The starting design is a nanobody that sits against a KilA-N DNA-binding domain-containing protein from unclassified Candidatus Omnitrophota. Its three binding loops, CDR1, CDR2 and CDR3, cover a largely helical surface formed by two separate stretches of the target chain.

Target sequence: MLREDKVIEKIIMKDGKLAISAKDLAGLYKVDESTVVGVIEQKENDFPADFAIKDRDGYFLTESGVAIMLSFLNSDYIAQVNIMALRIFRRIRELFSEYDNGLSAKMIELERKIDGSKDMTSKH

Starting nanobody: QVQLQESGGGLVQAGGSLRLSCAASGSVSRIQAMTWYRQAPGKQREWVATMITPRIKDYASSVEGRFTLSRDNAKNTVYLQMNSLKPEDTAVYYCNLYQDKTHYWGQGTQVTVSS

Structure prediction before any mutation:
Amino acid sequence: MLREDKVIEKIIMKDGKLAISAKDLAGLYKVDESTVVGVIEQKENDFPADFAIKDRDGYFLTESGVAIMLSFLNSDYIAQVNIMALRIFRRIRELFSEYDNGLSAKMIELERKIDGSKDMTSKH
Amino acid sequence: QVQLQESGGGLVQAGGSLRLSCAASGSVSRIQAMTWYRQAPGKQREWVATMITPRIKDYASSVEGRFTLSRDNAKNTVYLQMNSLKPEDTAVYYCNLYQDKTHYWGQGTQVTVSS
Repeated sequence: MLREDKVIEKIIMKDGKLAISAKDLAGLYKVDESTVVGVIEQKENDFPADFAIKDRDGYFLTESGVAIMLSFLNSDYIAQVNIMALRIFRRIRELFSEYDNGLSAKMIELERKIDGSKDMTSKH
Repeated sequence: QVQLQESGGGLVQAGGSLRLSCAASGSVSRIQAMTWYRQAPGKQREWVATMITPRIKDYASSVEGRFTLSRDNAKNTVYLQMNSLKPEDTAVYYCNLYQDKTHYWGQGTQVTVSS
């Protein structure tokens, strides 16, 4: 059974950060979405504003947001899900740092234009 | 040890569609970067698109909106759906897989778009 694949397919890039929607994270935790959203919105929790992103599609938790979720949702099962999710976040971050991938190709292409005549960034 | 095989290239009229496949075999990681490059005669190799997960993908501006990446994890295969093809899309298309600090390359598949 490929449980890692279930987590991997939920991780997205949101505003330049790796993230997971509150809906998808709740699904992995086997709780209602309102439980996760409640952690973010409850004033007494003082949930760091930069640990979640909100837009018209709802809330998205950054890696840091996922990391602190256990301080609010105390369950052995949720802890196991979090350990797997955070390992996967780390593996994806390491892939970015070790690979000059297509996600950075637009920046490399812009550098080529500034430099005028070099075409160095299309080589890998 | 990973081996890549591209397929799905061919001759198509402008406005047509092709679907390229990049099948990976061997010790394929669940997390890797799968990238398509293309090279037309007399030109430098050009980045086309990269997929890290089904939801983390990016495209060159010249193909955005026309080309779509997808993946079949069970087959370790990434697909490039190419729609609204133009003569300037004519090139040999190469897939690259990056995992464990190593780049693996396929042999390429020819795409020719006639006007």

Residues are numbered sequentially along each chain, without an antibody numbering scheme. The binder's Ile31, Ile52, Ile56 and Tyr98 rest on a hydrophobic patch made of target Ile8, Ile11, Ile12, Ile92, Leu95 and Phe96. Around it, binder Arg30, Arg55 and Asp58 form salt bridges with target Glu4, Asp24 and Lys106, respectively.

All structures and effects on binding described here are computed predictions, with no laboratory measurement behind them. Each step changes the working design, meaning the best binder so far, and is judged against it.

## Step 1

What happens when Arg30Phe and Ala33Ile make CDR1 more hydrophobic?

The pair is predicted to be tolerated without any gain, so the starting design stays. Position 30 gives up its salt bridge with target Glu4 and lies against Asp5, while Ile33 reaches target Leu95 as well as Tyr99. The binder shifts and its Ile52 loses Leu95, so gains and losses may cancel.

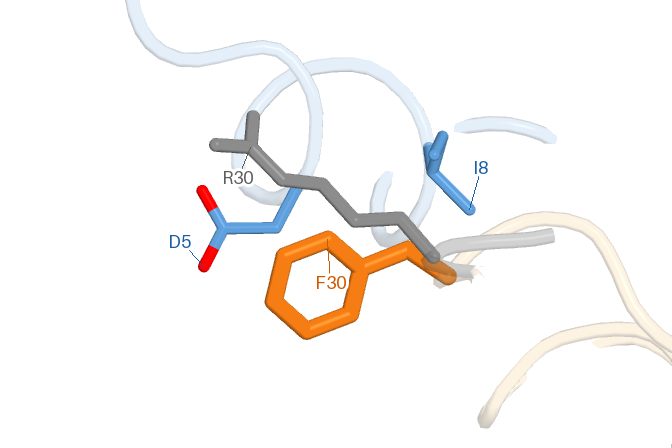
Arg30Phe is shown near target Asp5 and Ile8, with the old binder laid onto the new pose, the old side chain gray, the new one orange and target residues blue. Dashes in these pictures mark polar contacts in a single prediction; the text follows the consensus of the predictions, so the two can differ.

## Step 2

How does the binder fare with Arg30Leu and Ile56Leu?

Predicted binding is about the same, and neither change is kept. Leu30 trades the salt bridge with target Glu4 for nonpolar contact with Ile8. Leu56 leaves target Ile11, keeps Ile12 and adds Met13, Leu18 and Ile92, packing that may offset the lost charge pair.

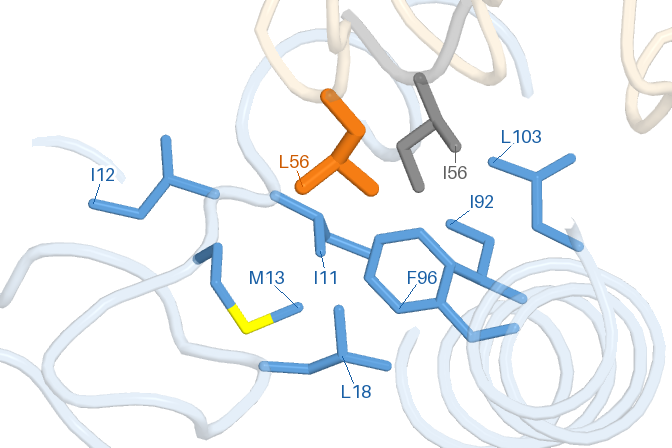
Ile56Leu is shown among target Ile11, Ile12, Met13, Leu18 and Ile92.

## Step 3

What do Ser29Ala and Ile31Leu do in CDR1?

Together they are predicted to be advantageous, and both enter the working design. Ser29 only grazes target Arg91, and Ala29 has no lasting contact. Leu31 keeps target Arg91 and Ile92 but exchanges Ile8 for Leu95, as the binder shifts and its Arg30 meets target Asp5. Leucine branches farther from the backbone than isoleucine and may fit this helix better, though this step cannot separate the two changes.

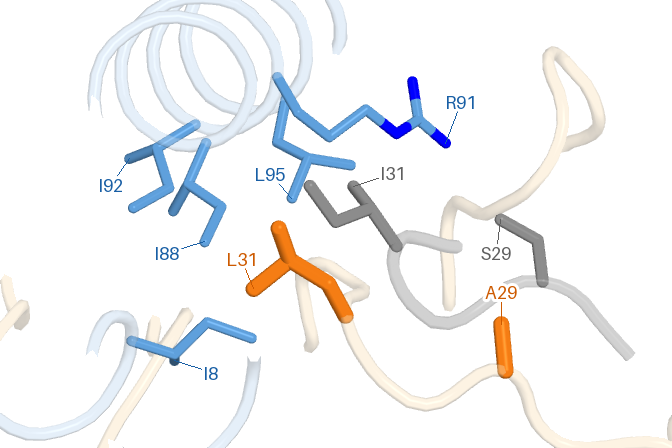
Ile31Leu and Ser29Ala are shown with target Ile8, Arg91, Ile92 and Leu95.

## Step 4

What follows from adding charges through Ile52Arg and Tyr98Glu?

Predicted binding is weaker, so the pair is dropped. In CDR2, Ile52 nestles against target Ile92, Leu95 and Phe96, whereas arginine only brushes Leu95 and Asp100. In CDR3, glutamate keeps target Leu95 but loses the tyrosine's contact with the target's own Glu98. Lost packing at the hydrophobic centre is a plausible cause.

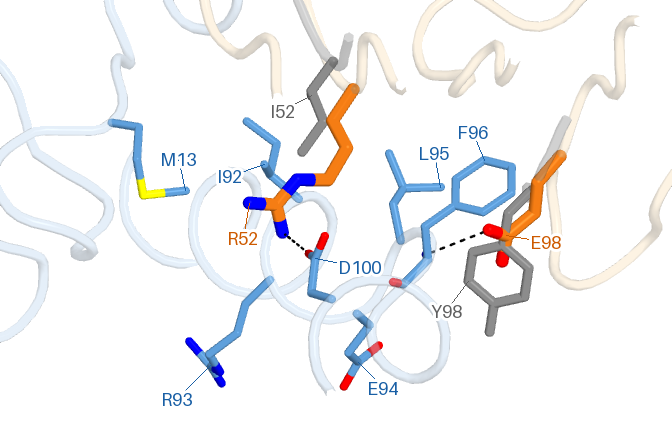
Ile52Arg and Tyr98Glu are shown with target Ile92, Leu95, Phe96 and Asp100.

## Step 5

How does an aromatic ring, introduced by Leu31Tyr, affect the design?

The change is predicted to be damaging, and Leu31 stays. Tyrosine keeps target Arg91 but contacts Glu4 and Ile8 in place of Ile92 and Leu95, and the binder moves. The ring may be too bulky for the spot that leucine fills.

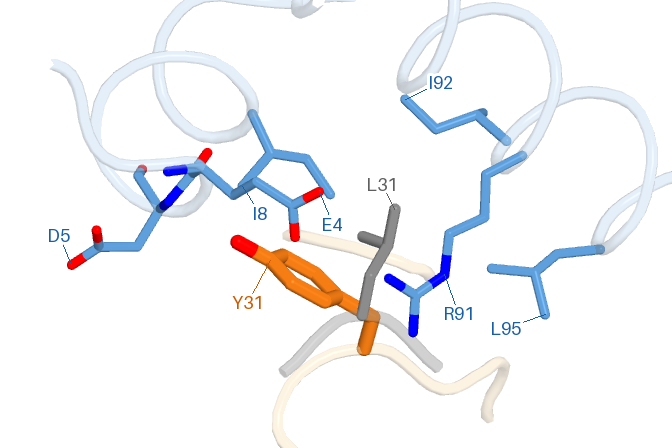
Leu31Tyr is shown with target Glu4, Ile8, Arg91, Ile92 and Leu95.

## Step 6

What if Leu31Ile is paired with the charge reversal Arg55Glu?

The pair gives weaker predicted binding and is set aside. In the working design, Arg55 of CDR2 hydrogen-bonds to the backbone of target Glu9 and lies against Ile12. The variant cannot be placed reliably, so its contacts are unknown. A glutamate might be repelled by the target's acidic Glu9 and Asp24, but losing Leu31 could also matter.

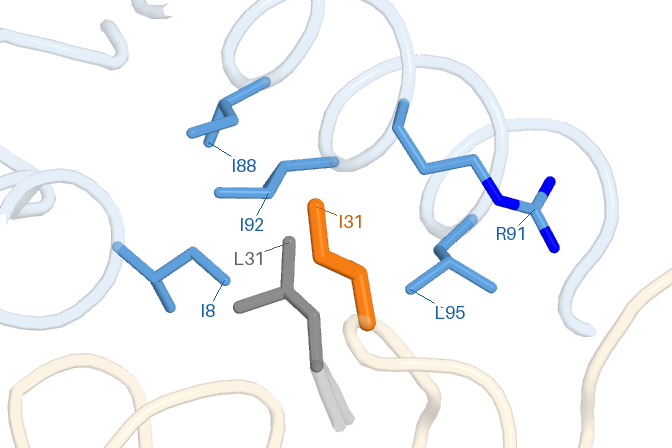
Leu31Ile is shown with target Ile8, Ile88, Arg91, Ile92 and Leu95.

## Step 7

And what if Leu31Ile comes with Asp100Pro in CDR3?

This too is predicted to be damaging, leaving the working design as it is. Ile31 gains target Ile8 and Ile88 but lets go of Leu95. Pro100 picks up that leucine, where the binder's aspartate has no stable contact, and Arg30 regains its salt bridge with target Glu4. These contacts do not readily explain the decline.

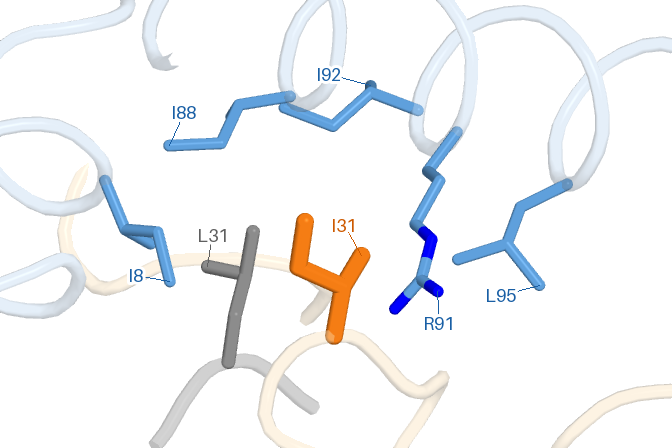
Leu31Ile is shown beside target Ile8, Ile88, Arg91, Ile92 and Leu95.

## Step 8

What is the effect of Arg55Met with Tyr98Asn?

The combination is predicted to be tolerated, but brings no gain and is not kept. Met55 loses the hydrogen bond to target Glu9 while staying on Ile12. Asn98 loses target Glu98 while staying on Leu95, and the binder's framework Trp47 meets target Asn101. Neither that hydrogen bond nor the aromatic ring appears essential.

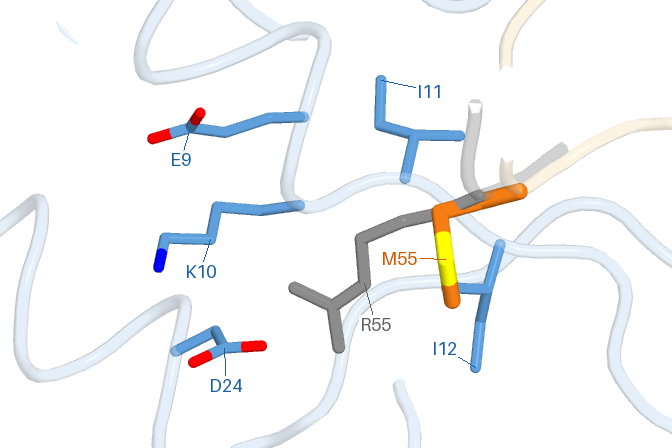
Arg55Met is shown with target Glu9, Lys10, Ile12 and Asp24.

## Step 9

How does the interface respond to Ala33Asp?

Predicted binding is far weaker, and alanine stays. The small methyl group of Ala33 sits against target Leu95, while the variant has no dependable placement. Aspartate would probably bury a negative charge against a nonpolar side chain, giving up water without gaining a partner.

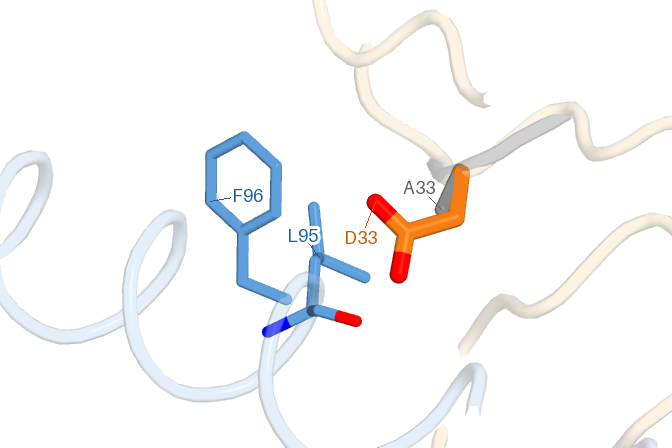
Ala33Asp is shown near target Leu95 and Phe96, with the variant laid onto the earlier design's pose.

## Step 10

What comes of combining Leu31Val with Arg55Glu?

The pair is predicted to be severely damaging and is discarded. No trustworthy arrangement of the complex emerges. Valine may be too short to reproduce leucine's packing on target Arg91, Ile92 and Leu95, and glutamate again brings negative charge toward an acidic region. The share of each is unknown.

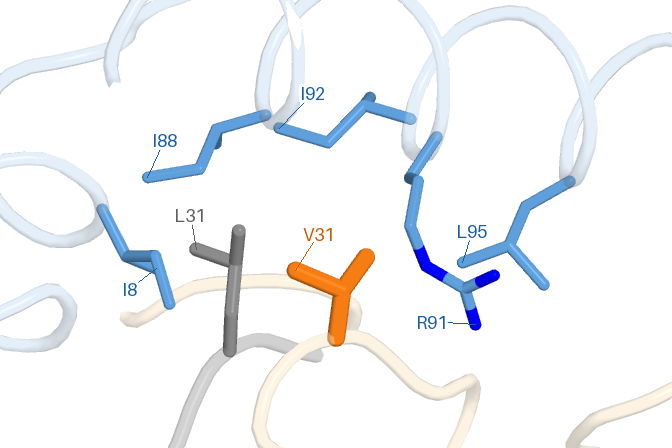
Leu31Val is shown with target Ile8, Arg91, Ile92 and Leu95.

## Step 11

What does Thr35Lys do at the end of CDR1?

It makes predicted binding far stronger and joins the working design. Threonine hardly reaches target Tyr99. With the binder repositioned, lysine hydrogen-bonds to the backbone of target Leu95 and forms a salt bridge with target Asp100. Its length and positive tip probably let it reach oxygen atoms at the end of the helix that threonine cannot.

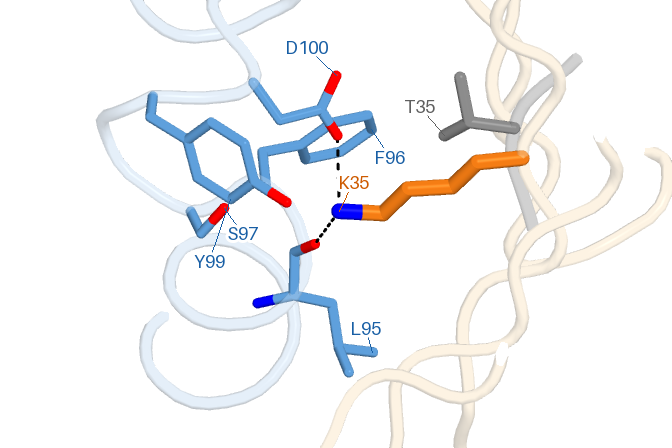
Thr35Lys is shown with target Leu95, Phe96, Tyr99 and Asp100.

## Step 12

How do Arg30Leu and His103Asn play out?

Predicted binding weakens, so both are left behind. Leu30 touches target Ile8 and removes a like-charge approach to Arg3, but forfeits a salt bridge with Asp5. In CDR3, Asn103 loses the histidine's faint contact with target Ser97. The salt bridge may matter here, although earlier variants replace Arg30 at no net cost.

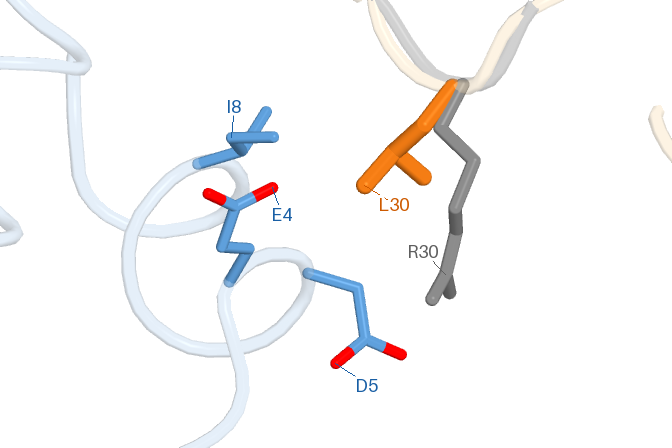
Arg30Leu is shown near target Glu4, Asp5 and Ile8, with the old binder laid onto the new pose.

## Step 13

What about Thr53Ser and Asp58His, both in CDR2?

They are predicted to be damaging as a pair and are not adopted. Position 53 moves from skimming target Ile8 to skimming Ile11, and position 58 stays at the fringe of target Phe96. The binder shifts, but such light contacts leave the result unexplained.

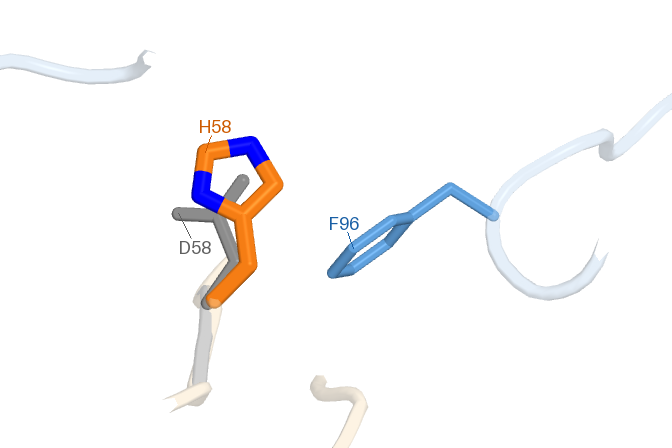
Asp58His is shown near target Phe96, with the old binder laid onto the new pose.

## Step 14

Where do Ile52Thr and Tyr98Trp take the design?

Predicted binding is much weaker, and the working design stands. Ile52 covers target Leu95 and Phe96, and Tyr98 also leans on that leucine, but the variant's position is too uncertain to assign contacts. A smaller, polar threonine may cover the patch poorly, and tryptophan may crowd it.

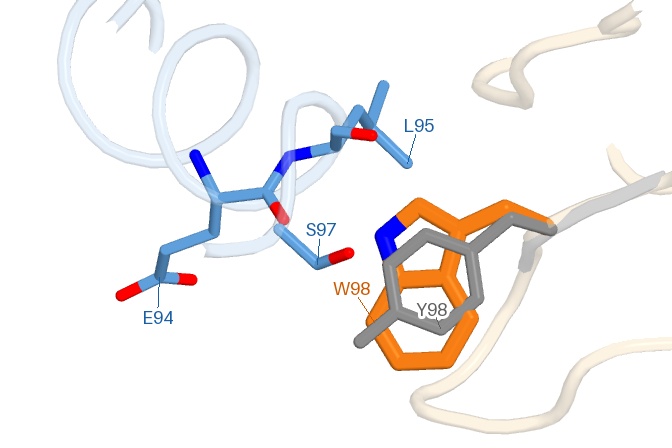
Tyr98Trp is shown near target Glu94, Leu95 and Ser97, with the variant laid onto the earlier design's pose.

## Step 15

How do the same positions respond to Ile52Leu and Tyr98Arg?

This pair is predicted to be damaging and is not carried forward. Leu52 keeps target Leu95 and Phe96 and adds Ile92, while Arg98 keeps target Leu95 and adds a hydrogen bond to the backbone of Glu94. Elsewhere, Lys35 gains a hydrogen bond to target Asn101 and Ile56 loses target Leu18. The contacts mostly look favorable and do not account for the outcome.

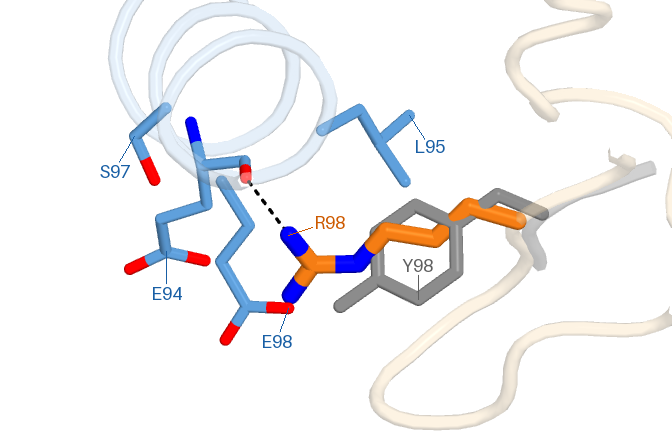
Tyr98Arg is shown with target Glu94, Leu95, Ser97 and Glu98.

## Step 16

What if Tyr98Arg comes with Lys35Thr instead?

Predicted binding becomes far weaker, so neither is kept. Arg98 bonds to the backbone of target Glu94 and forms a salt bridge with target Glu98. Thr35, however, loses the lysine's links to target Leu95 and Asp100 and only grazes Tyr99. Given the large effect of Thr35Lys alone, its reversal is the likely main cause.

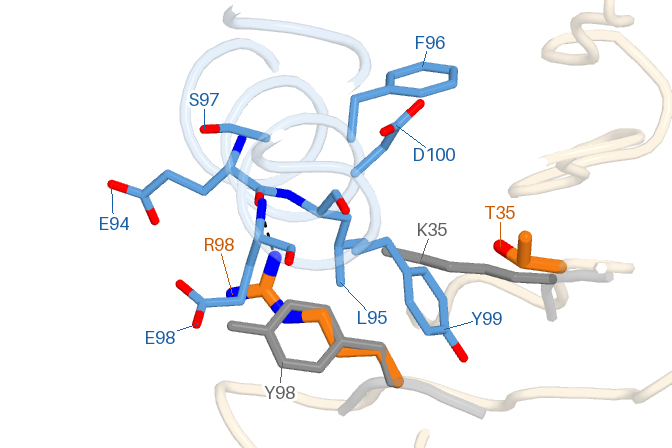
Tyr98Arg and Lys35Thr are shown with target Glu94, Leu95, Glu98, Tyr99 and Asp100.

## Step 17

What results from Ile56Val with Tyr98Lys?

The pair is predicted to be advantageous, and the working design takes both. Val56 holds target Ile11, Ile12 and Phe96 but releases Leu18 and Ile92. Lys98 keeps the tyrosine's contact with target Leu95 and adds a hydrogen bond to the backbone of Glu94, while a shift brings binder Ala33 onto target Leu95. Lysine's flexible stem and charged tip may suit this edge of the patch, though arginine makes similar contacts in variants that fare worse.

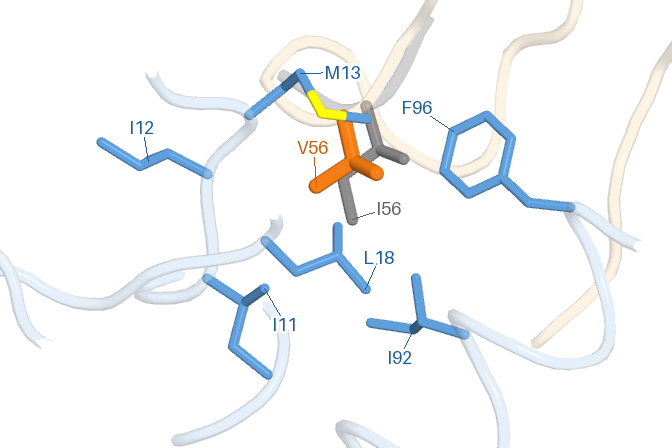
Ile56Val is shown with target Ile11, Ile12, Leu18, Ile92 and Phe96.

## Step 18

How does the design fare with Lys35Ser and Gln99Phe?

The changes are predicted to be strongly damaging and are dropped. Ser35 rests on target Tyr99 and lacks the lysine's hydrogen bond to the backbone of Leu95. In CDR3, Phe99 makes only glancing contact with that leucine, as glutamine does. The loss of lysine's reach is again the likelier explanation.

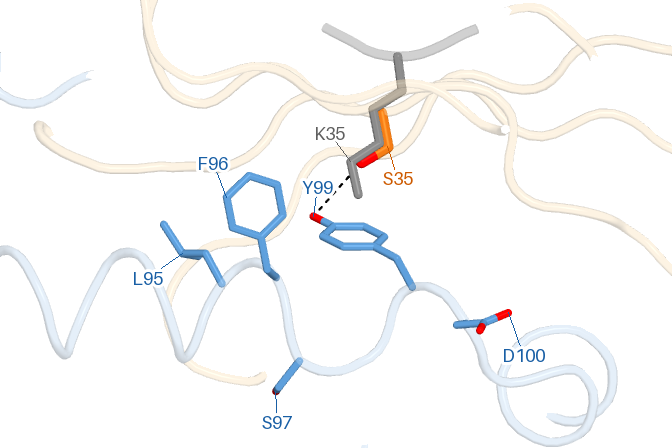
Lys35Ser is shown with target Leu95, Phe96, Tyr99 and Asp100.

## Step 19

What does the reversal Val56Ile do on its own?

It is predicted to be tolerated, with no clear difference, so Val56 stays. Isoleucine regains target Ile92 and keeps Ile11, Ile12 and Phe96. Since either side chain serves, the gain in step 17 probably comes from Tyr98Lys.

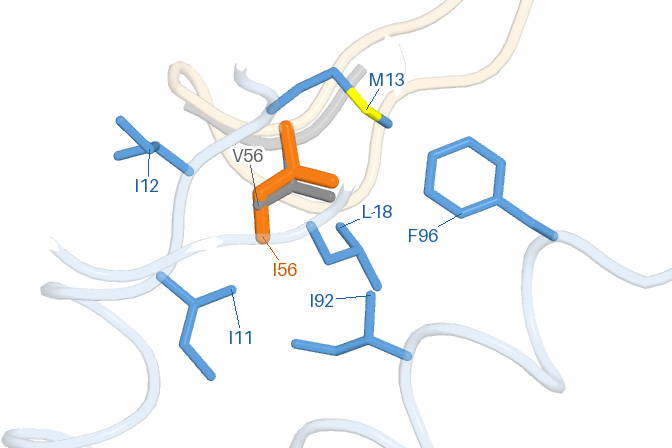
Val56Ile is shown with target Ile11, Ile12, Ile92 and Phe96.

## The resulting design

Which design comes out best?

It carries Ser29Ala, Ile31Leu, Thr35Lys, Ile56Val and Tyr98Lys. Its predicted binding is far stronger than that of the starting design, and its interface is modelled with confidence.

Final nanobody: QVQLQESGGGLVQAGGSLRLSCAASGSVARLQAMKWYRQAPGKQREWVATMITPRVKDYASSVEGRFTLSRDNAKNTVYLQMNSLKPEDTAVYYCNLKQDKTHYWGQGTQVTVSS

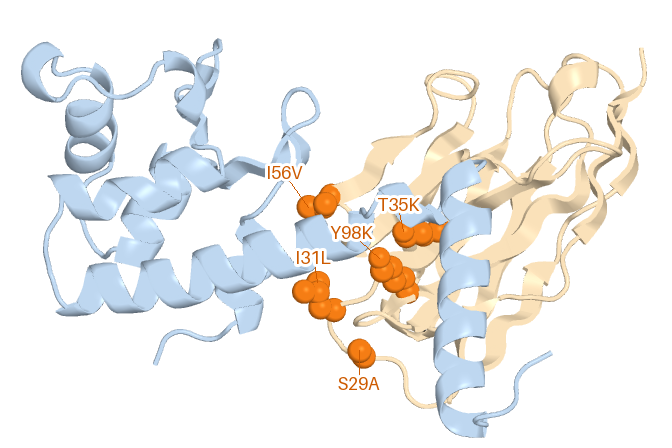
The whole final complex is shown with the target pale blue, the binder pale orange and the side chains that differ from the start as orange spheres.

What does this target want from a binder?

The predictions favor well-fitted aliphatic side chains over the patch around target Ile92, Leu95 and Phe96. On the binder, that means leucine at 31, a nonpolar residue such as alanine at 33, isoleucine at 52, and valine or isoleucine at 56, which also covers target Ile11 and Ile12. At the rim, they favor long side chains that donate hydrogen bonds to the target's backbone: above all Lys35 to target Leu95, and probably Lys98 to target Glu94. Binder position 55 accepts arginine or methionine against target Ile12.

They disfavor aspartate at binder position 33 and tyrosine at 31. On the evidence of paired changes, it also seems best to avoid shortening Lys35, putting glutamate at 55, or making position 52 polar or charged.